# Designing a minibinder against an IrrE N-terminal-like domain-containing protein

Target sequence: MKKSKNLIPHTEIVHHPVGLTEYRLRTETFRQFLQVFVGDIGESRHKAFFEELGLSEVEYDLGGFYSKELKYTNIIRLRSYSLNTLIHELTHFIAHQCVVIGCEFTEEIPAYITEEVFSKLMILGNGKFRVRKEYYLE

Starting binder: RHRDRFRSRFSKREFERAQDRFDRLLGRLIRRTERRGNRRFFKKFKYLRYLLRSLSPDDPGAYDYFLFLLDLLRDLIEDYREYERRRRR

Backbone model:
């Protein structure tokens, strides 16, 4: 039967009572850590929640937000499960990784990091991330 | 079997003690930065404490992640010391 490896560890997905879902990703090397918070809990609850975590700079007014917090830690906050917004913020994350690593955005390394992180988020999101409706008509 | 017995005893209890020491250190740094009005580092130490408190010794890779947080703490303390030095000029 399943050991701890067959269960999604609580530290990979955290369902906060206020209504935010937090996804936690580590690359195969332990040097990169990404947290993705998804949900719209209103401005007042947002400010209180992120202030308590020490992340008061995470903006509410934007549909998506990316920031680097500590040397190898990264935050993405999404107001909704928009795949379009997720990809937008992931692009900021990958570009920043290129700066940290000292490689060009056009090299293979950022392409592989993108593949790994995106694949993991799609698995953890379990089908919740969707493309915006206007793109379906193209 | 023999290693499994000792691993459980050493890893979990030792992890929890180290986690507690780390948490107390962060508590002191948080209070110090709050008293000095250093919002930049106050936030960063609070965030690191959140990451630390979310760890369980029962989670896969918890020990490796704990070491990662220790490295972050060392870097953050060095940055804090350098920031404080620049402000004295």

All structures and outcomes here are computed predictions, not laboratory measurements.

## 1. Glycine 61 to tryptophan

What happens when the binder's loop residue Gly61 becomes tryptophan?

The mutant is predicted to bind more tightly and becomes the incumbent. Glycine only grazes target Arg26, whereas tryptophan lies against target Pro9 and His10, probably burying more surface. The pose also shifts: binder Ser54 reaches target Met1 and Lys3, and binder Asp59 forms a salt bridge with that lysine.

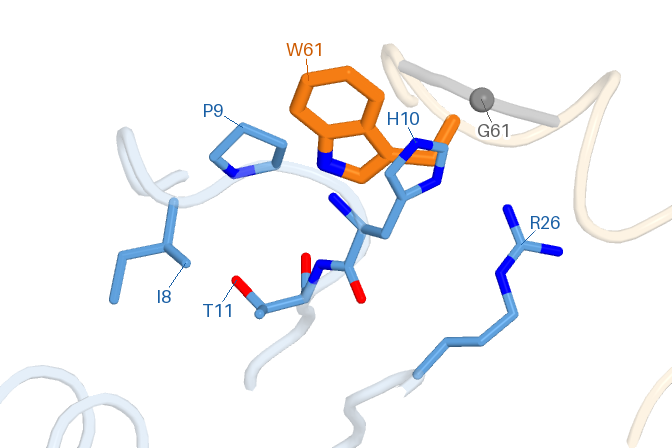
Glycine 61 (gray) to tryptophan (orange), with target Ile8, Pro9, His10, Thr11 and Arg26 in blue. In every panel, a dashed line is a polar contact in that particular model; the text counts only contacts that most of the models share.

## 2. Leucine 72 to glycine

How does glycine fare in place of Leu72, in the binder's third helix?

Predicted binding is reduced. Leucine brushes target Leu70, Lys71 and Thr73, while glycine makes no lasting contact, and the binder's links to target Met1 and Lys3 disappear. Even light contact may matter here, and glycine may also loosen the helix.

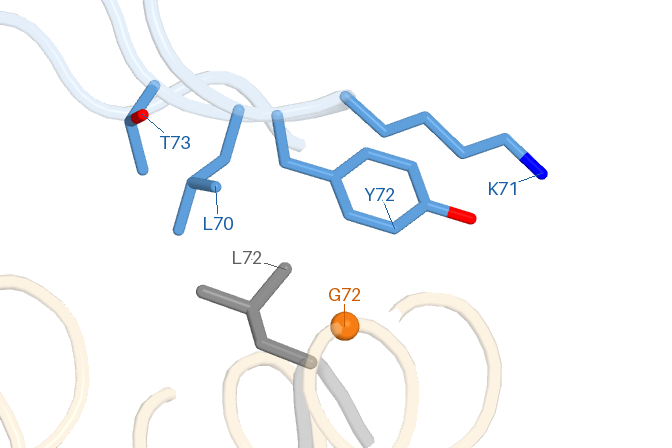
Leucine 72 to glycine, beside target Leu70, Lys71, Tyr72 and Thr73.

## 3. Aspartate 59 to leucine

What follows from exchanging the binder's loop residue Asp59 for leucine?

Predicted binding improves, and the replacement is kept. Aspartate pairs with target Lys3 but sits near the like-charged target Glu12. Leucine gives up the salt bridge and rests against that glutamate, while binder Trp61 gains contact with target Leu7. Relief of repulsion plausibly outweighs the lost pairing.

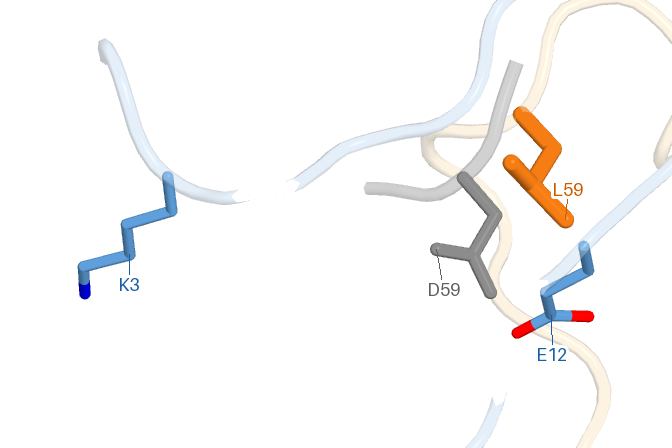
Aspartate 59 to leucine, with target Lys3 and Glu12.

## 4. Leucine 72 to aspartate

What does aspartate do in place of binder Leu72?

This mutant is predicted to bind far more weakly. The incumbent's leucine leans on target Lys71, but with aspartate the binder cannot be placed reliably, so there are no new contacts to interpret. A short, charged side chain may suit both this patch and the helix poorly.

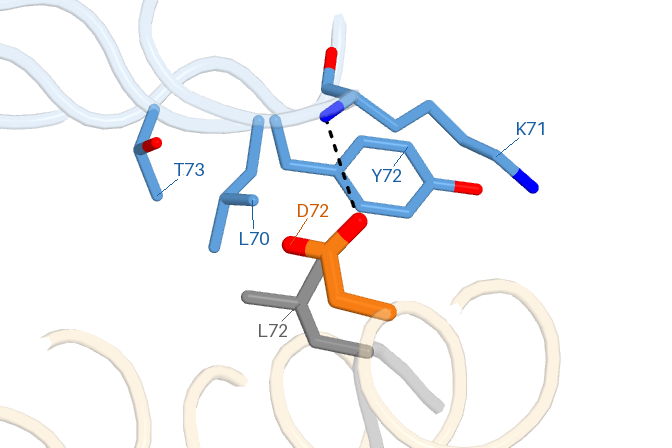
Leucine 72 to aspartate, near target Leu70 through Thr73.

## 5. Tyrosine 50 to histidine

How does histidine compare with Tyr50, in the binder's second helix?

Weaker binding is predicted. Tyrosine hydrogen-bonds to target His16, Glu22 and Arg24 and also lies against target Leu53. Histidine keeps only the arginine and leucine contacts, which suggests that its smaller ring cannot span the whole polar cluster.

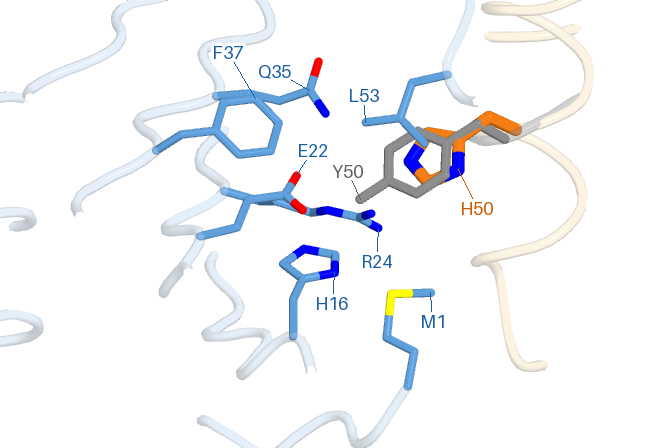
Tyrosine 50 to histidine, among target residues including His16, Glu22, Arg24 and Leu53.

## 6. Leucine 72 to alanine

What if binder Leu72 becomes alanine?

Predicted binding falls. The contact with target Lys71 goes, and alanine finds no stable partner; elsewhere, binder Leu51 parts from target Phe33. Since alanine favors helices, the loss points to a need for side-chain reach beyond helix stability alone.

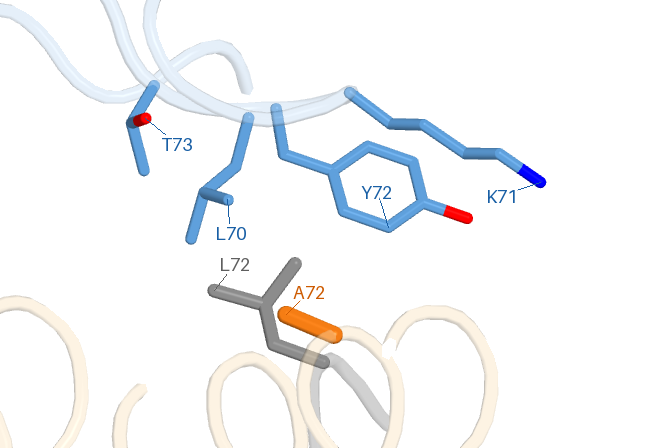
Leucine 72 to alanine, alongside target Leu70 through Thr73.

## 7. Serine 56 to asparagine

What comes of replacing the binder's loop residue Ser56 with asparagine?

The mutant is predicted to bind far more tightly and takes over as incumbent. Serine has no lasting target contact, and asparagine merely skims target Glu12. Elsewhere, binder Asp64 meets target His10 and binder Leu72 meets target Tyr72. The loop may settle differently, but the direct contact does not explain so large a gain.

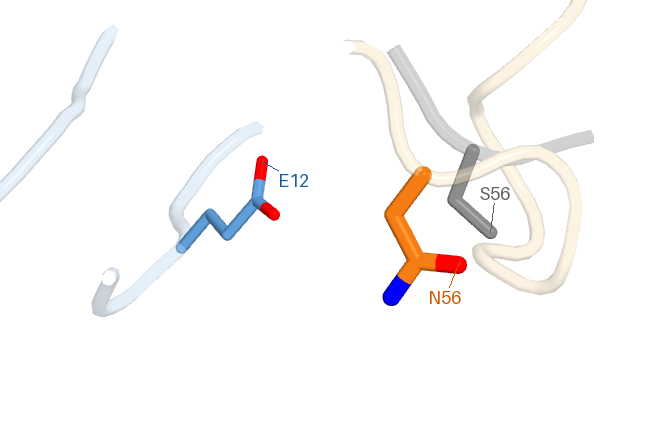
Serine 56 to asparagine, with target Glu12.

## 8. Lysine 44 to glutamate

What is the effect of reversing a charge in the binder's second helix, from Lys44 to glutamate?

Predicted binding drops sharply. Both side chains touch target Leu70, and glutamate adds a hydrogen bond to the backbone of target Lys71. However, binder Tyr47 loses target Glu69, binder Leu48 loses target Leu70, and binder Asp64 loses its salt bridge to target Arg26. Negative charge near target Glu69 may unsettle the interface, despite new contacts from binder Lys43.

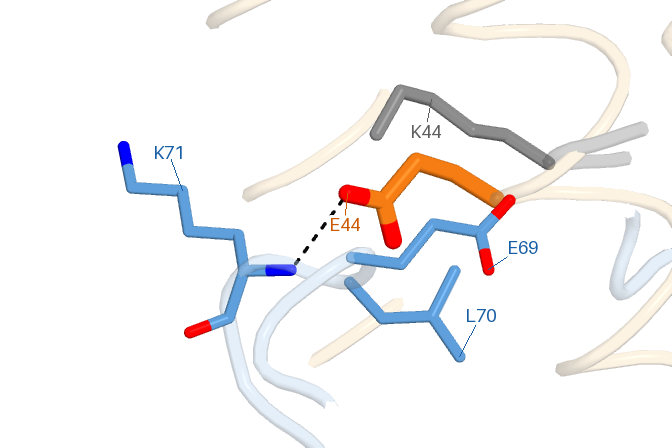
Lysine 44 to glutamate, beside target Glu69, Leu70 and Lys71.

## 9. Tyrosine 47 to isoleucine

How does the binder respond when Tyr47, in its second helix, becomes isoleucine?

Much weaker binding is predicted. Tyrosine hydrogen-bonds to target Gln35, shares a backbone hydrogen bond with target Leu53, and nestles among target Leu55, Glu69, Leu70, Thr73 and Ile75. The mutant has no dependable modelled placement. Isoleucine presumably can neither fill this pocket nor satisfy its polar partner.

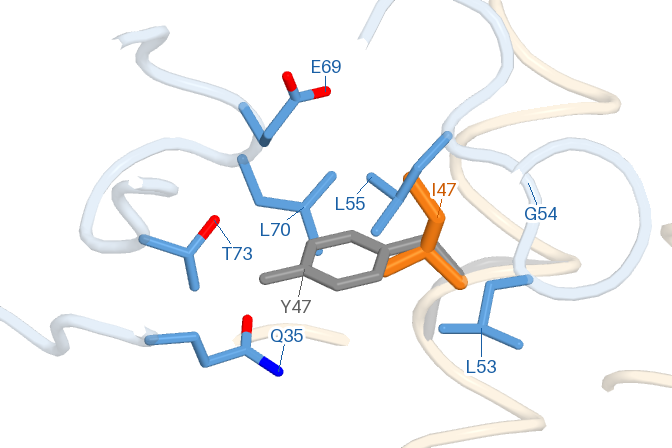
Tyrosine 47 to isoleucine, overlaid on the incumbent's pose, with target residues including Gln35, Leu55 and Leu70.

## 10. Arginine 1 to glutamine

What does glutamine do in place of Arg1, at the binder's amino terminus?

Predicted binding is essentially unchanged, so the incumbent stays. Neither residue holds a contact with the target, which probably explains the indifference. Binder Lys43 gains a hydrogen bond to target Ser56 without evident benefit.

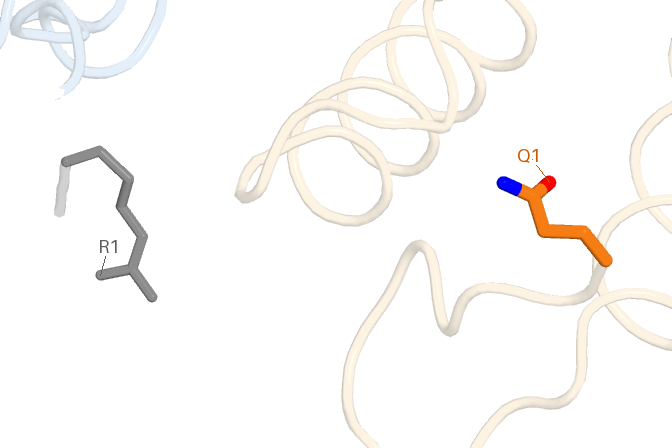
Arginine 1 to glutamine, with the incumbent overlaid on the mutant's pose and no target residue near enough to draw.

## 11. Tyrosine 50 to isoleucine

What happens with isoleucine in place of binder Tyr50?

Predicted binding is greatly reduced, and no trustworthy arrangement of the complex emerges. An isoleucine side chain cannot make tyrosine's hydrogen bonds to target His16, Glu22 and Arg24, so hydrophobic bulk alone seems insufficient here.

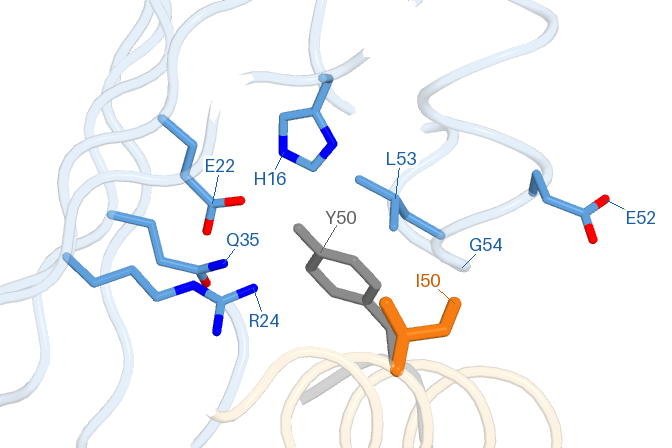
Tyrosine 50 to isoleucine, with target residues including His16, Glu22, Arg24 and Leu53.

## 12. Leucine 72 to tryptophan

How does enlarging binder Leu72 to tryptophan turn out?

The mutant is predicted to bind much more weakly. Tryptophan keeps leucine's contact with target Tyr72 and adds target Thr73, but binder Tyr47 loses target Glu69 and Ile75, and binder Leu48 loses target Leu70. The large ring may pry the second helix away. Together with the smaller replacements, this suggests that leucine is close to the preferred size.

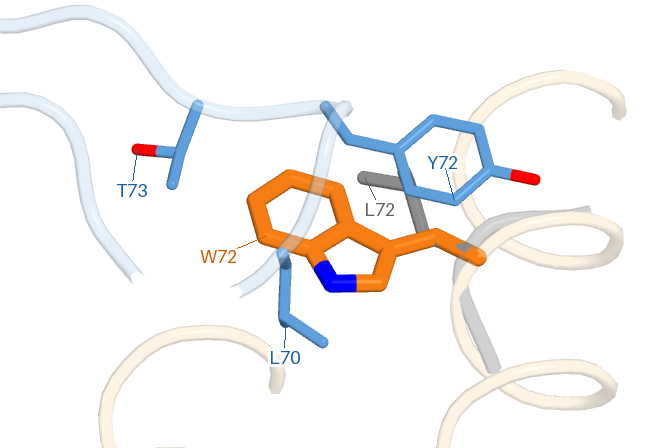
Leucine 72 to tryptophan, near target Leu70, Tyr72 and Thr73.

## 13. Tyrosine 47 to histidine

What results when binder Tyr47 becomes histidine?

Binding is predicted to weaken. Histidine retains the hydrogen bonds to target Gln35 and Leu53 and the contacts with target Leu55 and Leu70, but loses target Glu69, Thr73 and Ile75. A polar ring appears to do part of tyrosine's job, consistent with a milder loss than isoleucine causes.

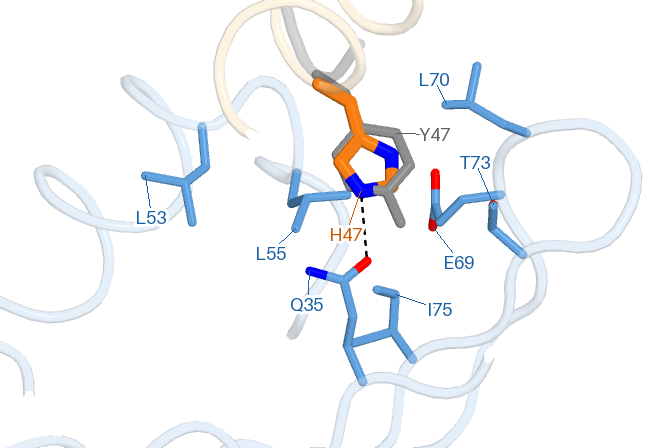
Tyrosine 47 to histidine, amid target Gln35, Leu53, Leu55, Glu69, Leu70, Thr73 and Ile75.

## 14. Tryptophan 61 to tyrosine

How does tyrosine perform in place of the binder's Trp61?

Predicted binding is reduced. In the incumbent, tryptophan covers the target loop from Leu7 through Thr11, whereas tyrosine reaches only Pro9 and His10 of that loop. Binder Asp64 also loses target His10. The broader double ring probably matches this surface better than either tyrosine or glycine.

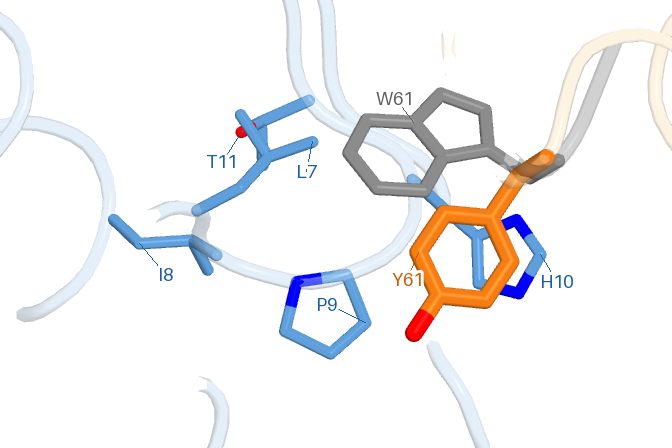
Tryptophan 61 to tyrosine, along target Leu7 through Thr11.

## 15. Aspartate 75 to serine

What if Asp75, in the binder's third helix, becomes serine?

Predicted binding stays about level, and the incumbent remains. Aspartate only brushes target Lys71 and Tyr72, and serine just the lysine, so the charge appears to contribute little.

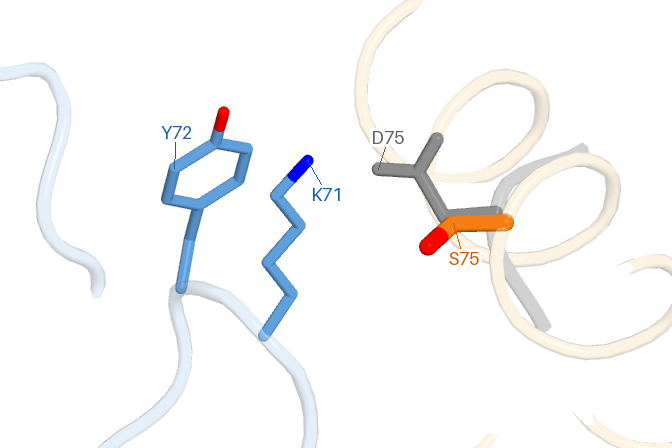
Aspartate 75 to serine, with target Lys71 and Tyr72.

## 16. Aspartate 75 to glutamate

What does lengthening binder Asp75 to glutamate do?

The mutant is predicted to bind about as tightly as the incumbent and is not carried forward. Both side chains make only glancing contact with target Lys71 and Tyr72, suggesting a tolerant position at the rim of the interface.

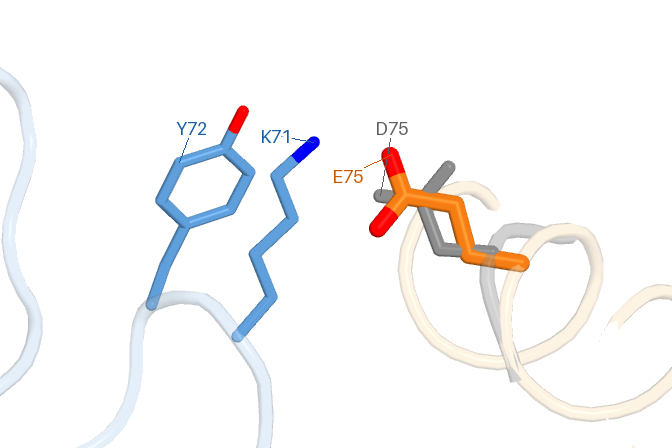
Aspartate 75 to glutamate, with target Lys71 and Tyr72.

## What this target wants from a binder

The best design is mutant 7, which combines glycine 61 to tryptophan, aspartate 59 to leucine and serine 56 to asparagine. It is predicted to bind far more tightly than the starting binder, with a confidently modelled interface.

Final binder: RHRDRFRSRFSKREFERAQDRFDRLLGRLIRRTERRGNRRFFKKFKYLRYLLRSLNPDLPWAYDYFLFLLDLLRDLIEDYREYERRRRR

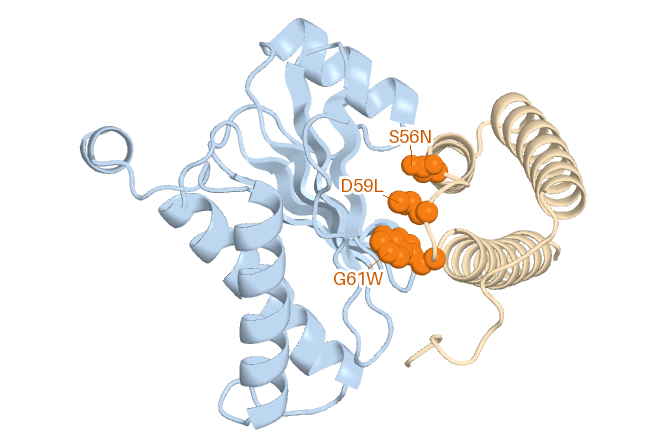
The final complex, with the target pale blue, the binder pale orange and the replaced side chains as orange spheres.

The predictions favor two tyrosines on the binder's second helix: Tyr47 in the pocket around target Gln35 and Leu70, and Tyr50 against target His16, Glu22 and Arg24. In the binder's loop, they favor tryptophan at 61 along target Leu7 through Thr11, with uncharged leucine at 59 and asparagine at 56 near target Glu12. Binder position 72 does best with a medium-sized hydrophobic side chain, leucine, while positions 1 and 75 tolerate the replacements tried.

The predictions argue against shrinking the binder's aromatic residues at 47, 50 and 61, placing acids at 44, 59 or 72, and making 72 much smaller or larger. A new local contact can come with weaker predicted binding when the packing around binder Tyr47 is lost.